A binder to this site on a PaaI family thioesterase from an Alphaproteobacteria bacterium had to accommodate mixed chemistry. Acidic side chains lay in one region and a basic stretch in another, with nonpolar patches and exposed backbone among them. Covering such a surface displaces water from polar groups, which then need new partners.

Target sequence: MQTDPDIIALGYEPDLSPVDPYEVLIGPFYARPEPEGDYSYAFRVGEQHTNVNEIAHGGMLMSFADSVVANAAFAANDGMPAVTLSMNTTFLAPGRIGDLVECRPRLVRKTREIIFVDADFQARGEILLTVKSLWKVIRLRKAQAAV

The starting design was a 69-residue minibinder with three helices and a short strand: SVGNVSPHVLMRLEMHVMYSALRGVPEARRLVEEFREKFGLNEEAVEYLRSRVREIEEKNWVLDEELLQ

All structures were computed, and each verdict on binding was a prediction drawn from a modeled interface, not a measurement.

## Step 1: V9->H + M18->W

Predicted affinity decreased with V9->H + M18->W, both in helix 1. V9 had rested against target D15, which histidine only grazed. Tryptophan reached target F74 and L140 but gave up methionine's contact with target M80. It also hydrogen-bonded to the backbone of target G79, while binder R52 lost its own bond there, suggesting that the large ring displaced existing contacts.

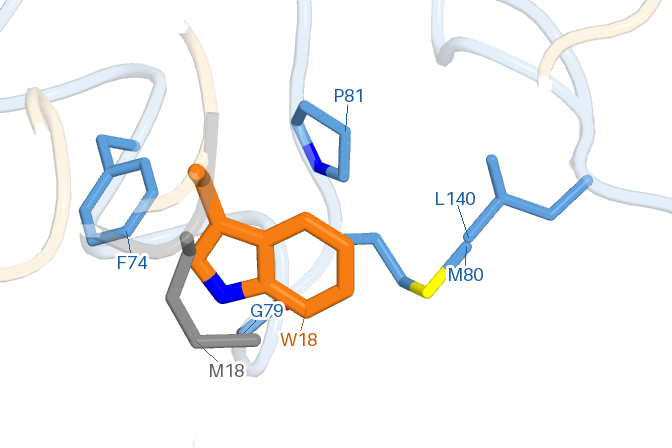
M18->W near target F74, G79, M80, P81 and L140, with the old side chain gray, the new one orange and target residues blue. In every panel, a dashed line is a polar contact in that particular model; the text counts only contacts that most of the models share.

## Step 2: F35->E + F39->L

The helix 2 pair F35->E + F39->L also decreased predicted affinity. Both rings had covered target V19. Glutamate kept that contact but put a charge against a nonpolar side chain, probably a poor match, while leucine touched target P18 instead.

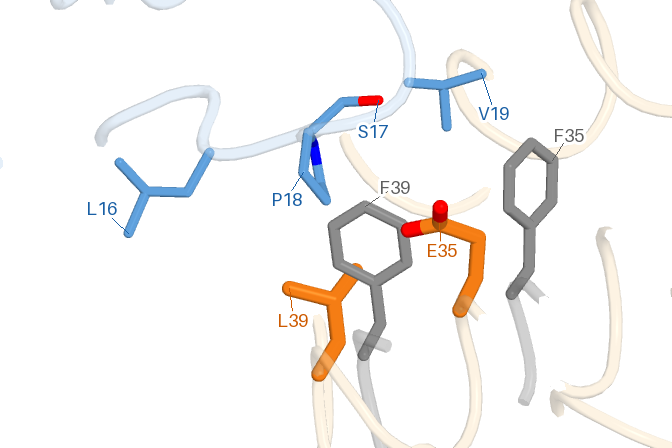
F35->E + F39->L beside target S17, P18 and V19.

## Step 3: R52->I

R52->I, in helix 3, brought a large decrease in predicted affinity. Arginine had donated a hydrogen bond to the backbone of target G79, which an isoleucine side chain cannot do. The variant could not be placed reliably on the target, so this explanation remained tentative.

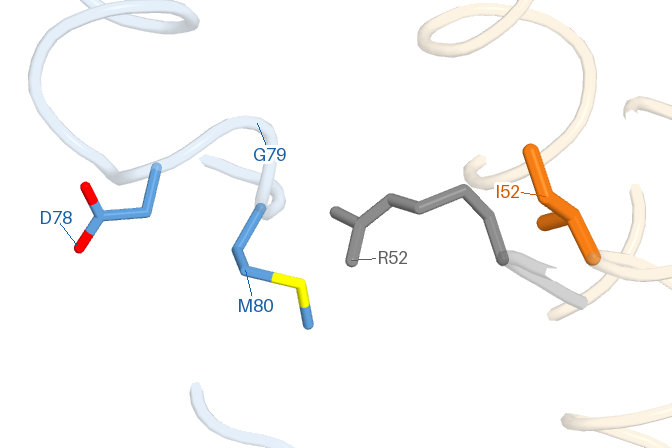
R52->I near target D78, G79 and M80.

## Step 4: F35->L + R52->K + L63->V

With F35->L + R52->K + L63->V, predicted affinity decreased. Position 35 shifted from target V19 to P18, and valine in the strand still met target I138. Lysine preserved the charge at 52 but found no lasting partner, hinting that arginine's reach and shape mattered, although the edits were not separated.

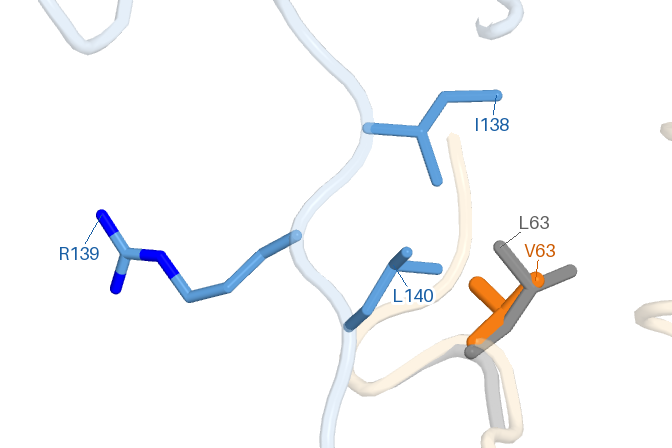
L63->V beside target I138, R139 and L140.

## Step 5: N60->V

N60->V, in the loop before the strand, left predicted affinity about the same and was not kept. Asparagine's hydrogen bonds to target A143 gave way to backbone pairing with target R141, and binder D64 lost its pairing with target R139. The new bond may have offset some of the losses.

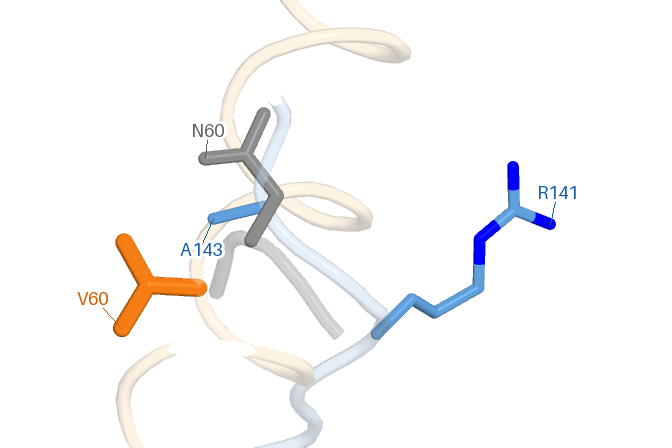
N60->V near target R141 and A143, with the old binder laid onto the new pose.

## Step 6: R52->A + V62->L

Predicted affinity decreased sharply for R52->A + V62->L. Alanine removed the side chain that had bonded to target G79, while leucine replaced a strand-favoring valine that had lain against target R141 and A143. No trustworthy model of the complex emerged, and either edit could have contributed.

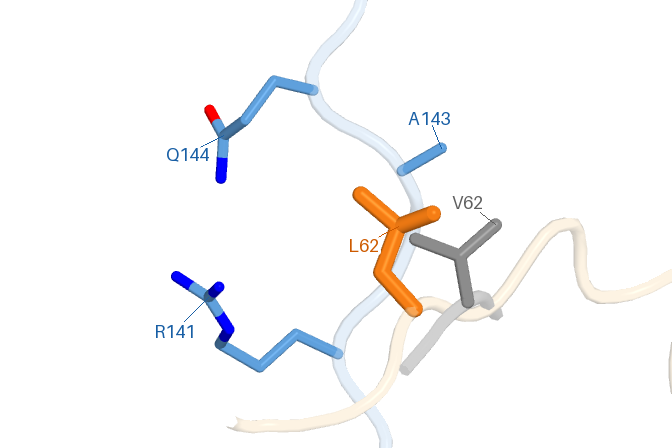
V62->L near target R141, A143 and Q144.

## Step 7: F39->K

F39->K made little difference to predicted affinity and was set aside. Lysine lost the ring's contact with target V19 but stayed against target S17 and hydrogen-bonded to its backbone, apparently an even trade.

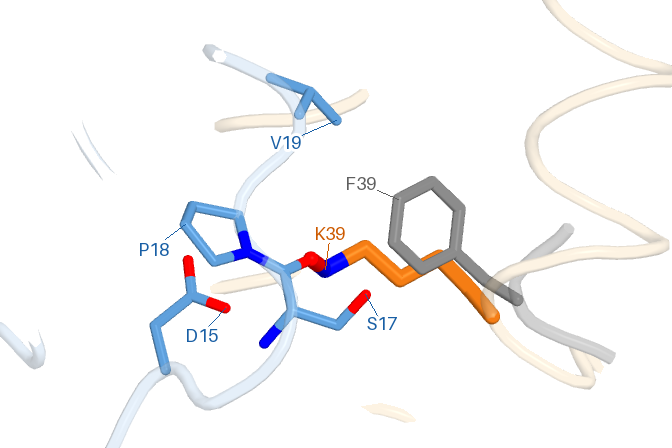
F39->K beside target D15, S17, P18 and V19.

## Step 8: F39->H + K59->R

Predicted affinity held steady with F39->H + K59->R. Histidine covered target S17 and V19 as phenylalanine had, and arginine in helix 3, like lysine, only brushed target K142. The starting design remained the running best.

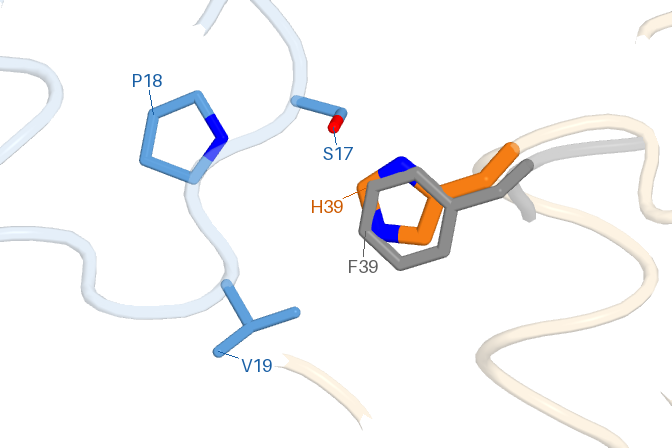
F39->H beside target S17, P18 and V19.

## Step 9: R52->S

R52->S decreased predicted affinity greatly. Serine, presumably too short to reach target G79, made no stable contact. Binder E14 and M18 also came away from target F74 and P81, respectively, so arginine may have helped to seat helix 1 as well.

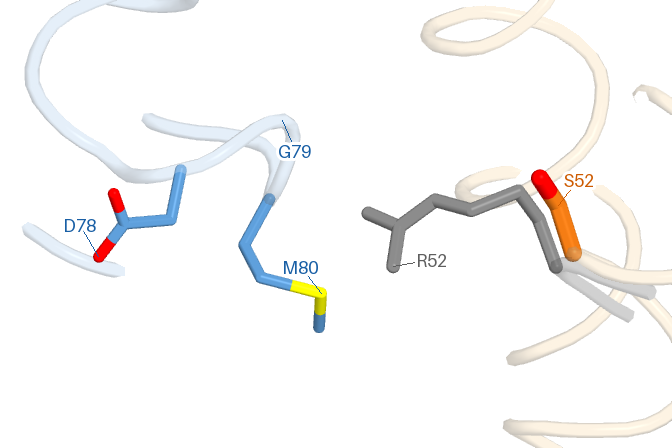
R52->S near target D78, G79 and M80.

## Step 10: V9->R

V9->R increased predicted affinity, and this variant became the running best. Where valine had simply touched target D15, arginine formed a salt bridge with it and hydrogen-bonded to the backbone of target S17. A long, positive side chain seemed to suit this acidic loop, which the shorter, mostly neutral histidine of step 1 had scarcely reached. Binder R12 also gained a salt bridge to target D20, and binder E65 a hydrogen bond to the backbone of target R139.

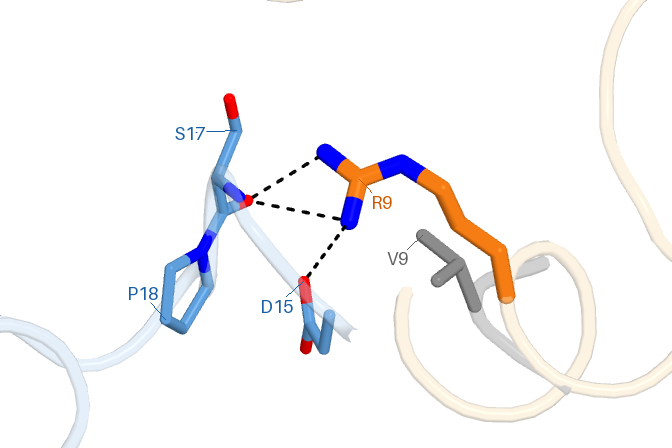
V9->R beside target D15, S17 and P18.

## Step 11: Y19->P + R29->Y + D64->E

Predicted affinity increased again with Y19->P + R29->Y + D64->E, and all three were carried forward. Proline in helix 1 kept tyrosine's contact with target P81, while position 29 in helix 2 had no regular target partner before or after. Just past the strand, glutamate retained the backbone pairing and salt bridge with target R139 but lacked aspartate's contacts with target L140 and R141. Binder M15 gained packing against target N71. These mixed changes did not clearly explain the increase.

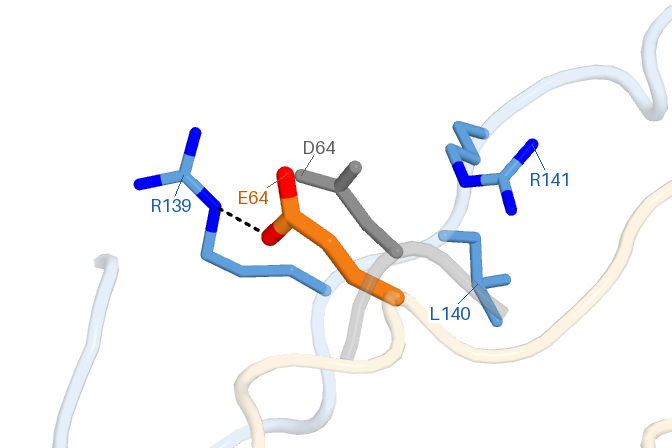
D64->E beside target R139, L140 and R141.

## Step 12: H8->F + M11->F + W61->E

A large decrease in predicted affinity followed H8->F + M11->F + W61->E. In helix 1, F8 occupied histidine's place against target A31, Y39 and Y41 but could not hydrogen-bond to Y41, while F11 added contact with target A75. In the strand, glutamate lost tryptophan's packing against target L140 and K142. Binder R52 also switched from the backbone of target G79 to that of D78. No single edit could be blamed.

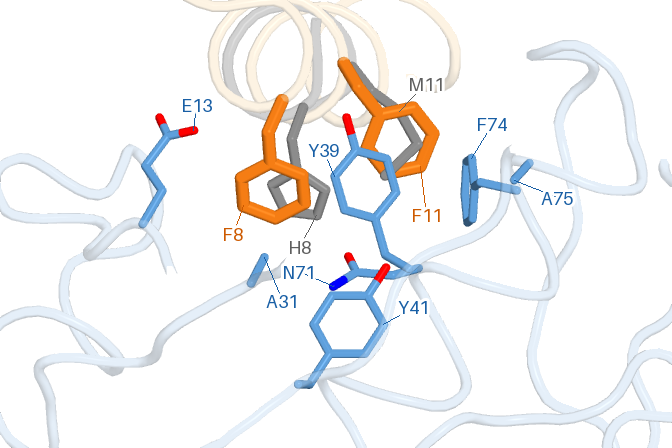
H8->F + M11->F among target A31, Y39, Y41, N71, F74 and A75.

## Step 13: M15->L + K59->M

M15->L + K59->M decreased predicted affinity steeply. From helix 1, M15 had spanned A70, N71 and F74 on a target helix, whereas branched leucine reached only F74. Binder R52 again moved from target G79 to D78. Position 59 stayed marginal to the interface, making the loss of M15 the likelier, though unproven, cause.

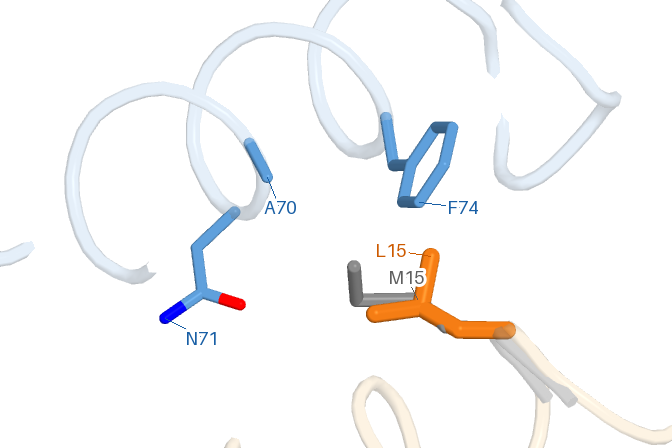
M15->L beside target A70, N71 and F74.

## Step 14: M11->F

On its own, M11->F decreased predicted affinity. The ring kept contact with target F74 but exchanged target N71 for A75. Binder E14, M15 and R52 lost their respective contacts with target F74, A70 and G79, suggesting that a rigid ring fitted among its neighbors less easily than flexible methionine.

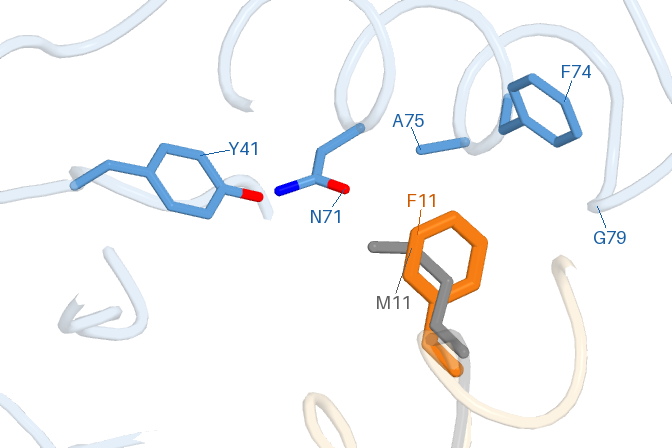
M11->F among target Y41, N71, F74, A75 and G79.

## Step 15: R12->K + L63->M

Predicted affinity was essentially unchanged by R12->K + L63->M, and the pair was not adopted. Lysine in helix 1 reproduced arginine's salt bridge to target E23 and hydrogen bond to target N71. Methionine settled against target I138, which leucine only skimmed in the running best.

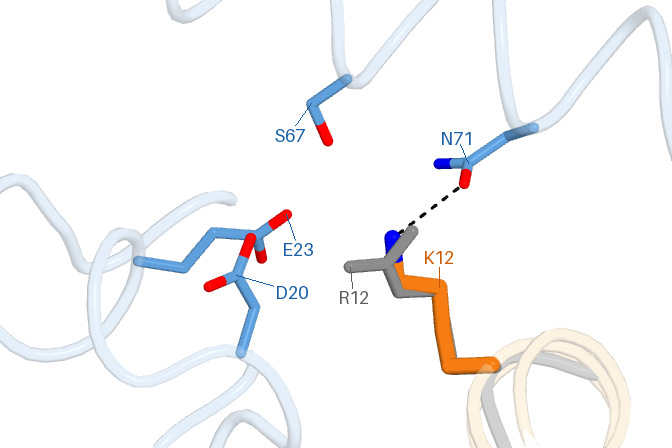
R12->K among target D20, E23, S67 and N71.

## Step 16: W61->E + L63->M

The strand edits W61->E + L63->M increased predicted affinity and joined the running best. Glutamate stayed against target L140 but lost tryptophan's packing with target K142, to which binder K59 now made a backbone hydrogen bond. Methionine again engaged target I138. A negative charge may have suited this basic stretch, although E61 formed no salt bridge. Neither edit had been tried alone, so the credit belonged to the pair.

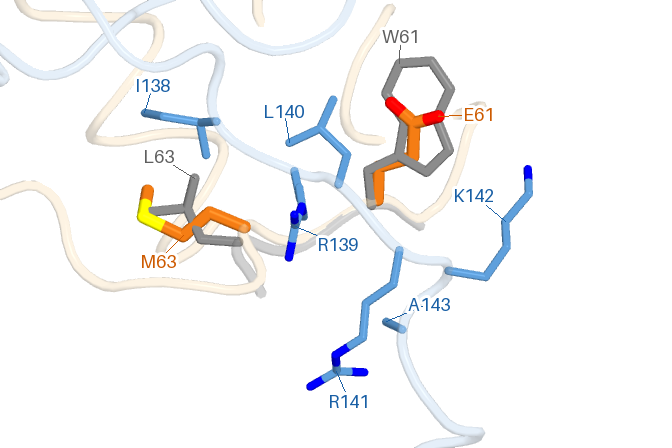
W61->E + L63->M along target residues I138 to A143.

## Step 17: H8->F + M11->F

Predicted affinity decreased under H8->F + M11->F. The hydrogen bond from position 8 to target Y41 disappeared again. Although F11 added target A75, binder L13, E14 and M15 lost their respective contacts with target V19, F74 and A70, as though the two rings had nudged helix 1 out of place.

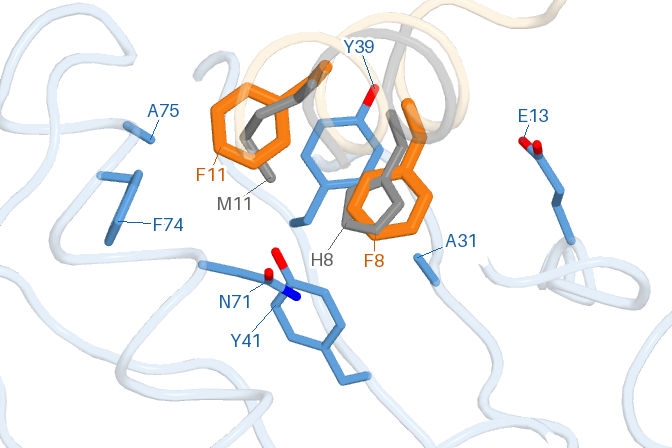
H8->F + M11->F near target A31, Y39, Y41, N71, F74 and A75.

## Step 18: H8->F + M11->F + M15->K

H8->F + M11->F + M15->K produced a large decrease in predicted affinity. The rings made the same contacts as in step 17, and the only sequence difference pointed to M15->K for the extra loss. Lysine still lay against target A70, N71 and F74, so the likely cost was partly burying a charge without an acidic partner.

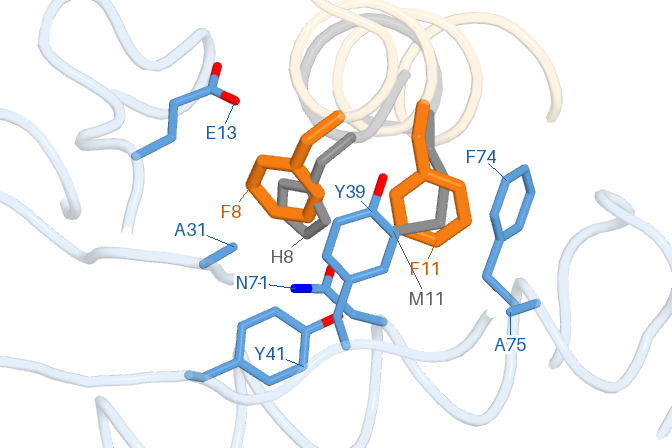
H8->F + M11->F with target A31, Y39, Y41, N71, F74 and A75.

## The final design

The best design overall came from step 16 and carried V9->R + Y19->P + R29->Y + W61->E + L63->M + D64->E. Its predicted affinity was far above that of the start, and its interface was modeled with confidence.

Final sequence: SVGNVSPHRLMRLEMHVMPSALRGVPEAYRLVEEFREKFGLNEEAVEYLRSRVREIEEKNEVMEEELLQ

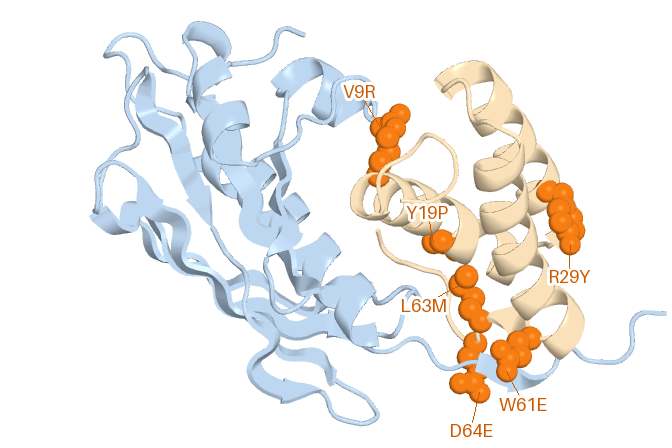
The final complex, with the target pale blue, the binder pale orange and side chains that differ from the start as orange spheres.

## What the predictions favored

On helix 1, the predictions favored positive side chains facing the target's acids: arginine at 9 for target D15, and arginine or probably lysine at 12 for target E23. Flexible methionines at 11 and 15 suited the surface around target N71 and F74, and H8 offered both packing and a hydrogen bond to target Y41.

On helix 3, arginine at 52 reached the backbone of target G79, and every variant without it had lower predicted affinity. On helix 2, F35 covered target V19 and seemed worth keeping, though it was never changed alone, while position 39 tolerated lysine or histidine. Backbone pairing from binder positions 60, 62 and 64 held the target's basic stretch, where binder E61 and M63 were favored together.

The predictions argued against replacing R52, placing a ring at 11 or putting a positive charge at 15. Less certainly, since they came only with other edits, phenylalanine at 8, leucine at 15 and tryptophan at 18 were also best avoided.